Student: What surface of the target does the binder cover? The target is a dTTP/UTP pyrophosphatase from Alphaproteobacteria: MIRDKYKLVLASSSERRLIILKRIGYIPDIIDVPNIKEDIYKNETPKAYVKRIAKEKAESVSQRHKNSFIIAADTVIFSGSKICGKVSHKDDAFKILKKLSGKKHRVYGGICVLSPNKNISLKSIVTQVSFRVINDQEIQDYLDTEEWIGKAGCYAIQGIASKFVKRINGNYDNVVGLSVIDADKMLKGIKV

The starting design is a 63-residue minibinder: MSIPEMRFYLETLPHYIGLLKRQLKKQTSKEQRKAIKKLIKKFQKWYKEIKAQLEEAERRANQ

Modelled complex:
């Protein structure tokens, strides 16, 4: 799959993406955390945003790793006509989860693969997630667990928050942090 | 998280912690060294938490 003479670099700090990749046989040789501006441009759609951020992450990291395949990703929640990224403060996380309560939201994932010779593969993936109604005490109890920290939408589908999920329409691993089928296809298909 | 899934995480995290430590030894950028150290700490914490969860889950399954 990944050509043996080239290294694979994961341009992400996400342990979930490392686990997903290893499960399907892609073991990064290098983990390199990108440091790019993740500001949302005026009127930028979630599809365009996650593709742009995934690409910028991959390009930034590729400058440090010649002769390597680079894989990068980004994940955001789209609810109420707004892109919701990560937040660091519990009060902001409460507001986000309250907004998601009893409603559908979309999880947009972006994946970028760069080849050693600068060929690019770039894709966005959308999954719809429906939450049951979650009362204020349940939200507070969840936020006390710290599971939400560093997660788009302030929840981790693999963890305690799974009990809030009524329905998933689309790719589950996209909600975790990286669509397995798309990552596999892109890594297999990209020209050197 | 299921017991097989927890075992997979506990097999995988030490590999990546080791990889990050080797990367840290070679890294000269102050900013990148800080990022690698932070990630090592994050993975070590998660390893401990999952290990505790697995031990409890196995205890319950064996009763």

Tutor: The binder's first helix lies across a target helix bearing Leu18, Ile19 and Lys22, and along the stretch from Ile27 to Ile31. Its second helix reaches the target's Ser13, Glu15 and Glu146. Every structure and outcome here is computed, with no experiment to confirm it.

Student: Taking the starting design as the incumbent, is changing binder leucine 19 to phenylalanine likely to make it stickier?

Tutor: No, likely far less sticky. Leu19 rests against target Asp29 and Ile31, whereas the mutant has no reliable placement. A rigid ring may not fit there.

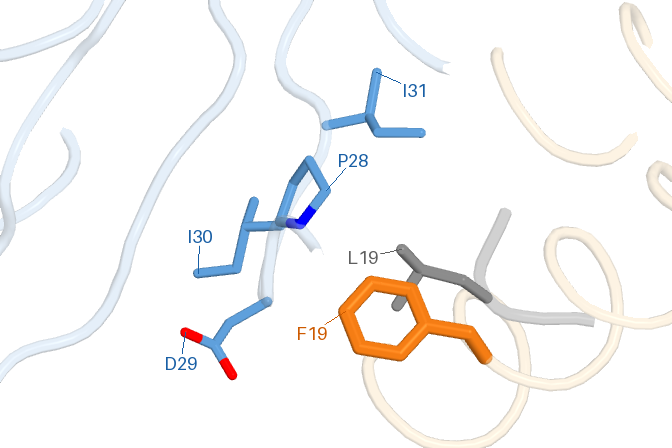
Leucine 19 to phenylalanine near target Asp29 and Ile31, with the old side chain gray, the new one orange and target residues blue. Dashes in these pictures mark polar contacts in a single prediction; the text follows the consensus of the predictions, so the two can differ.

Student: Is it a worse binder than the incumbent after phenylalanine 8 to tyrosine plus leucine 19 to tryptophan?

Tutor: Yes, it is predicted to bind far worse. Phe8 normally lies against target Ile19, Lys22 and Arg23, but this mutant finds no convincing pose. Another ring at 19 is suspect, though the added hydroxyl at 8 could contribute.

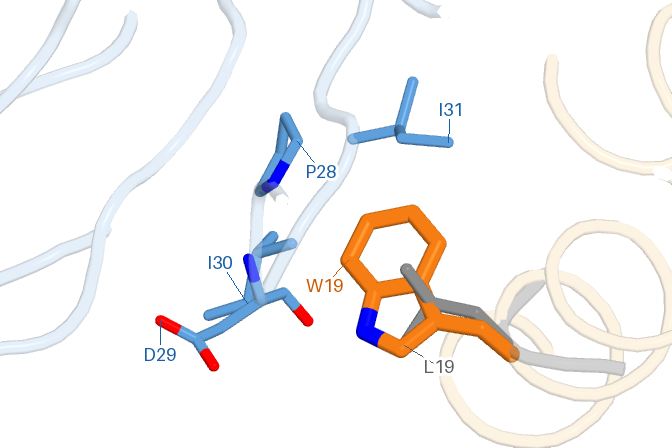
Leucine 19 to tryptophan, laid onto the earlier design's pose beside target Asp29 and Ile31.

Student: What consequence does threonine 12 to glycine have?

Tutor: Predicted binding becomes much weaker. Thr12 touches target Ile19 and Lys22; glycine holds neither. The binder shifts, and its Phe8 and Tyr9 also lose Ile19. Glycine probably both leaves a gap and loosens the helix.

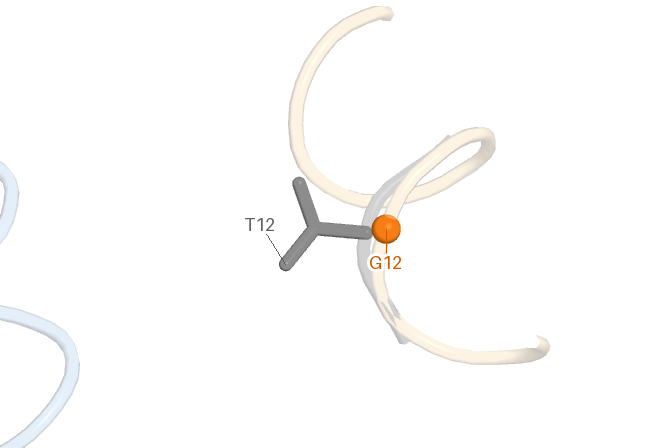
Threonine 12 to glycine, with the old binder laid onto the new pose and no target residue close enough to draw.

Student: Are alanine 35 to methionine and phenylalanine 43 to leucine bad news?

Tutor: No, the predicted news is about neutral, so the incumbent stays. Leu43 keeps the ring's contacts with target Glu15 and Leu18. Met35 settles against target Val33 and Asn35, where alanine only grazes Val33, while binder Gln32 loses target Arg64. Gains and losses may cancel.

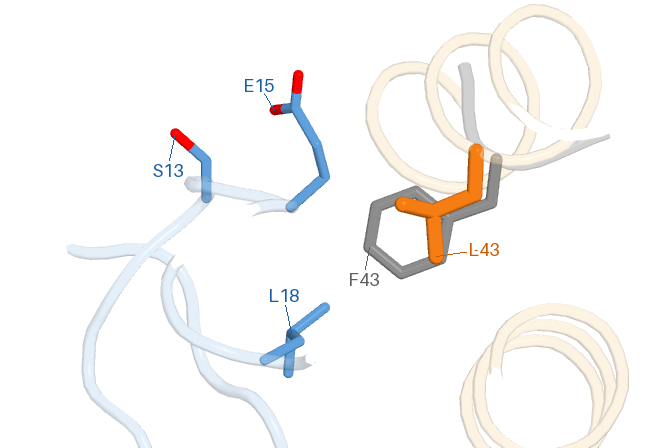
Phenylalanine 43 to leucine beside target Ser13, Glu15 and Leu18.

Student: Phenylalanine 8 to histidine with alanine 35 to glycine would impair recognition. True?

Tutor: True, and severely, in the prediction. Neither new residue keeps a stable hold on the target. Smaller, more polar histidine plausibly suits the greasy surface around target Ile19 poorly, but glycine could also weaken the second helix.

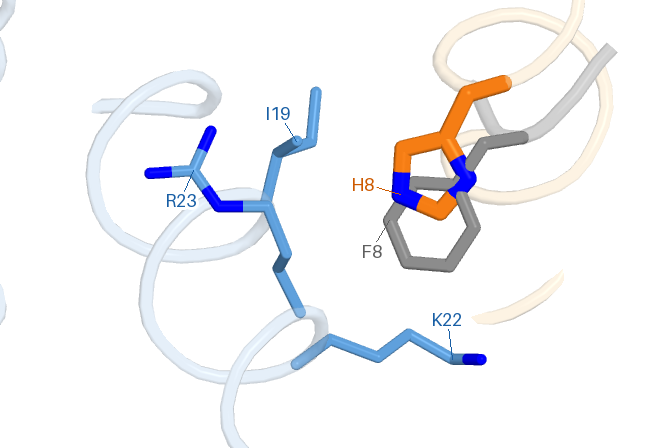
Phenylalanine 8 to histidine near target Ile19, Lys22 and Arg23.

Student: Are methionine 1 to histidine and glutamate 31 to aspartate likely to make it stickier?

Tutor: No, likely about unchanged, and neither is kept. Position 1 only brushes target Gln158 either way, and neither acid at 31 has a lasting contact.

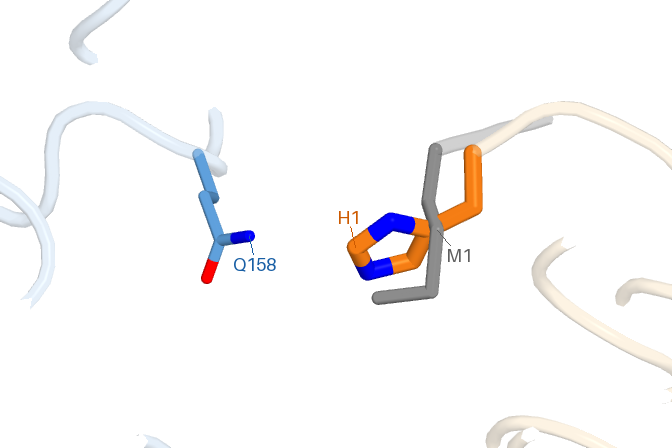
Methionine 1 to histidine near target Gln158.

Student: Does it bind worse than the incumbent after leucine 19 to methionine?

Tutor: Yes, it is expected to bind worse. Methionine keeps target Asp29 and Ile31 and adds Pro28, so the contacts don't explain the loss. Leucine's compact, branched shape may fit better than either a flexible chain or a ring.

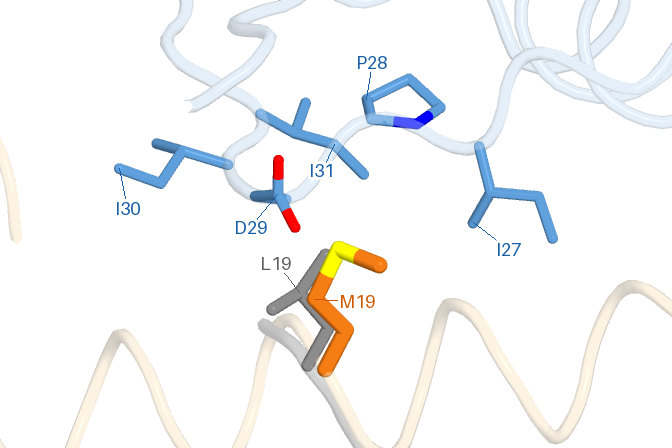
Leucine 19 to methionine beside target Pro28, Asp29 and Ile31.

Student: What follows from methionine 6 to lysine together with tyrosine 16 to phenylalanine?

Tutor: Predicted binding becomes stronger, making this mutant the incumbent. Phe16 retains tyrosine's contacts with target Leu18, Lys22, Pro28 and Ile31, and adds Ile27. Shedding the hydroxyl may suit that largely nonpolar patch. Position 6 stays out of the interface, but the pairing prevents crediting either substitution alone.

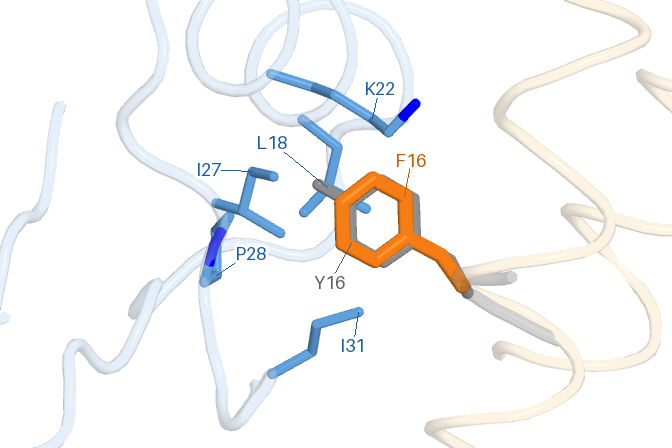
Tyrosine 16 to phenylalanine among target Leu18, Lys22, Ile27, Pro28 and Ile31.

Student: Is glutamine 23 to serine bad news?

Tutor: Yes, modelled binding suffers badly. Gln23 leans on target Ile30 and hydrogen-bonds to the backbone of Ile31. Serine keeps that bond but loses Ile30, and the binder shifts, pulling its Phe8 off target Ile19. Glutamine's length seems to matter beyond the bond itself.

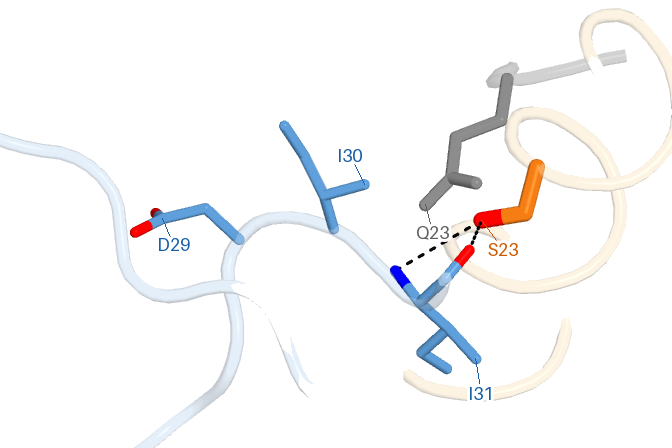
Glutamine 23 to serine beside target Asp29, Ile30 and Ile31.

Student: Leucine 19 to proline would impair recognition. True?

Tutor: True, predicted recognition is greatly impaired. No trustworthy pose remains to replace leucine's hold on target Asp29 and Ile31. Proline lacks the backbone hydrogen a helix needs, so it probably distorts the first helix.

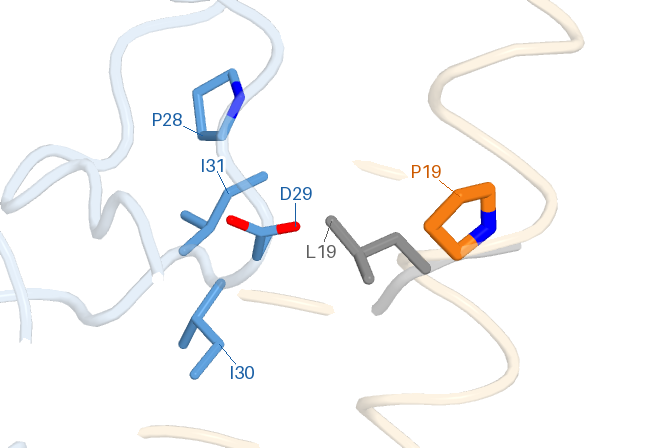
Leucine 19 to proline near target Asp29 and Ile31.

Student: Is glutamate 49 to valine likely to make it stickier?

Tutor: Yes, likely stickier, and this becomes the incumbent. Glu49, on the second helix, puts a negative charge near target Glu146. Valine makes no persistent contact, so the gain presumably comes from relieving repulsion.

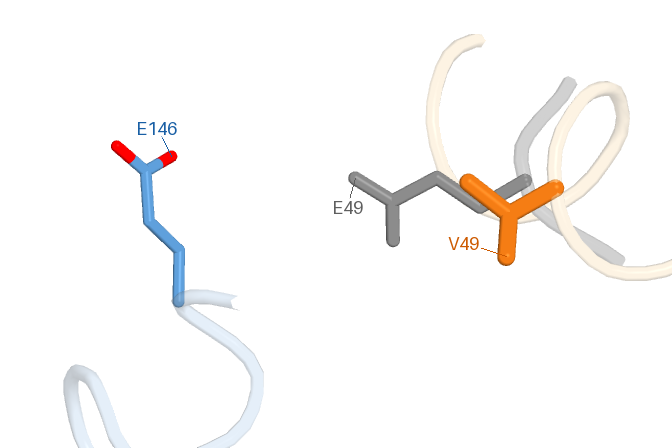
Glutamate 49 to valine near target Glu146.

Student: Is it a worse binder after proline 14 to alanine and tryptophan 46 to arginine?

Tutor: No, it is predicted to bind better, and takes over as incumbent. Arg46 lies against target Glu15, as tryptophan does, and adds a salt bridge, while binder Lys42 loses its own. Binder Tyr9 switches its hydrogen bond from target Gln158 to Glu15, which binder Leu13 now touches too. Position 14 stays clear of the target, but alanine may steady the helix, so either substitution could be responsible.

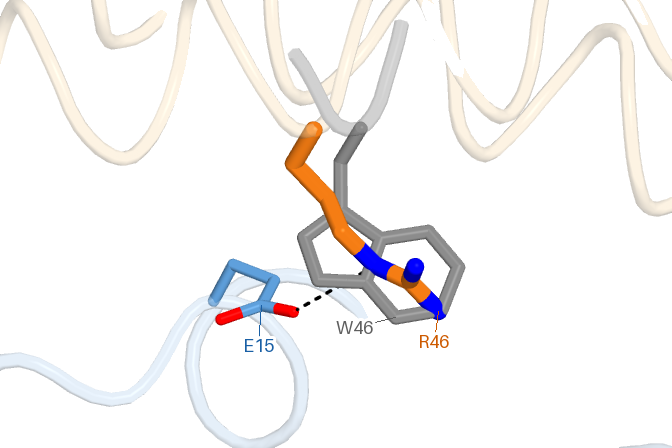
Tryptophan 46 to arginine beside target Glu15.

Student: What consequence do glutamine 23 to valine and leucine 39 to phenylalanine have?

Tutor: Computed binding becomes far weaker, with no dependable pose. Valine's side chain cannot make glutamine's hydrogen bond to target Ile31, and a ring may crowd target Ser13, where Leu39 rests. Either could suffice.

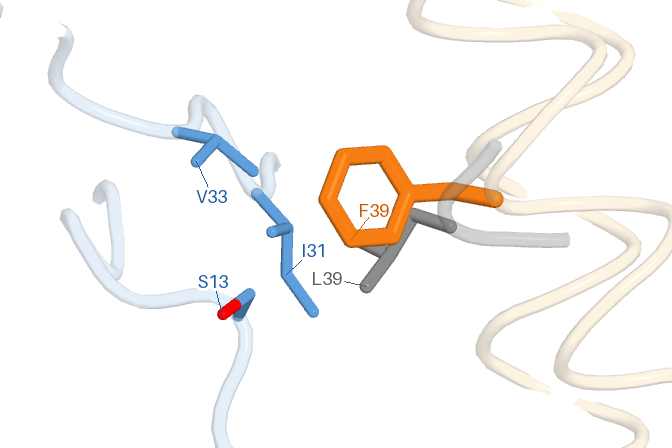
Leucine 39 to phenylalanine near target Ser13, Ile31 and Val33.

Student: Are tyrosine 9 to arginine and glutamate 11 to glutamine bad news?

Tutor: No, they are roughly neutral in the prediction, so the incumbent stands. Arg9 keeps target Ile19 but trades Glu15 for a hydrogen bond to Gln158, perhaps an even exchange. Position 11 only skims target Lys22 in both forms.

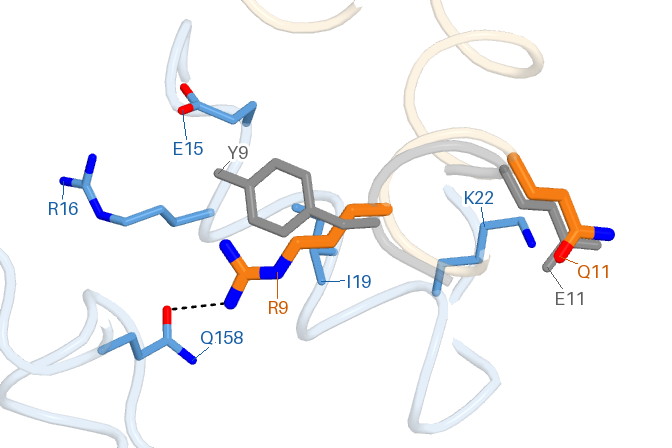
Tyrosine 9 to arginine and glutamate 11 to glutamine, with target Glu15, Arg16, Ile19, Lys22 and Gln158.

Student: Leucine 20 to phenylalanine would impair recognition. True?

Tutor: True, predicted recognition falls sharply. The ring still touches target Ile31, but binder Leu13 loses target Glu15 and binder Phe16 loses target Ile27. The extra bulk may disturb how the helix sits.

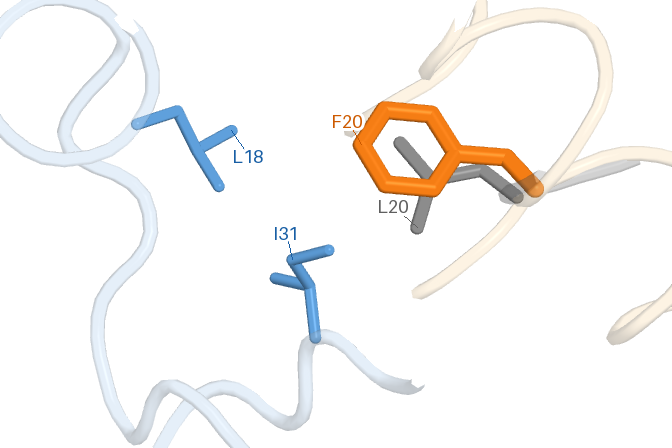
Leucine 20 to phenylalanine beside target Leu18 and Ile31.

Student: Which design comes out best overall?

Tutor: The one carrying Lys6, Ala14, Phe16, Arg46 and Val49. It has a confidently modelled interface and is predicted to bind far better than the start: MSIPEKRFYLETLAHFIGLLKRQLKKQTSKEQRKAIKKLIKKFQKRYKVIKAQLEEAERRANQ

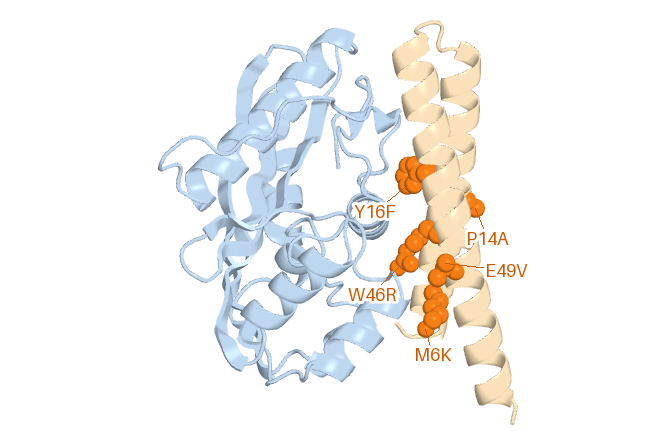
The final complex, with the target pale blue, the binder pale orange and side chains that differ from the start as orange spheres.

Student: So what does this target want from a binder?

Tutor: The predictions favor a closely fitted first helix. Binder Phe8 and Thr12 cover target Ile19 and Lys22, Phe16 fills the nonpolar patch between target Leu18 and Ile31, and leucines at 19 and 20 flank Ile31. Binder Gln23 supplies both reach to target Ile30 and a hydrogen bond to the target backbone.

On the second helix, they favor keeping Leu39 by target Ser13, a hydrophobic residue at 43, and positive side chains facing the target's acids: Arg46 at Glu15 and Lys45 at Glu146. Binder positions 1, 9, 11 and 31 appear more forgiving. The models disfavor a negative charge at 49, rings at 19 or 20, proline or methionine at 19, glycine at 12 and a shortened side chain at 23.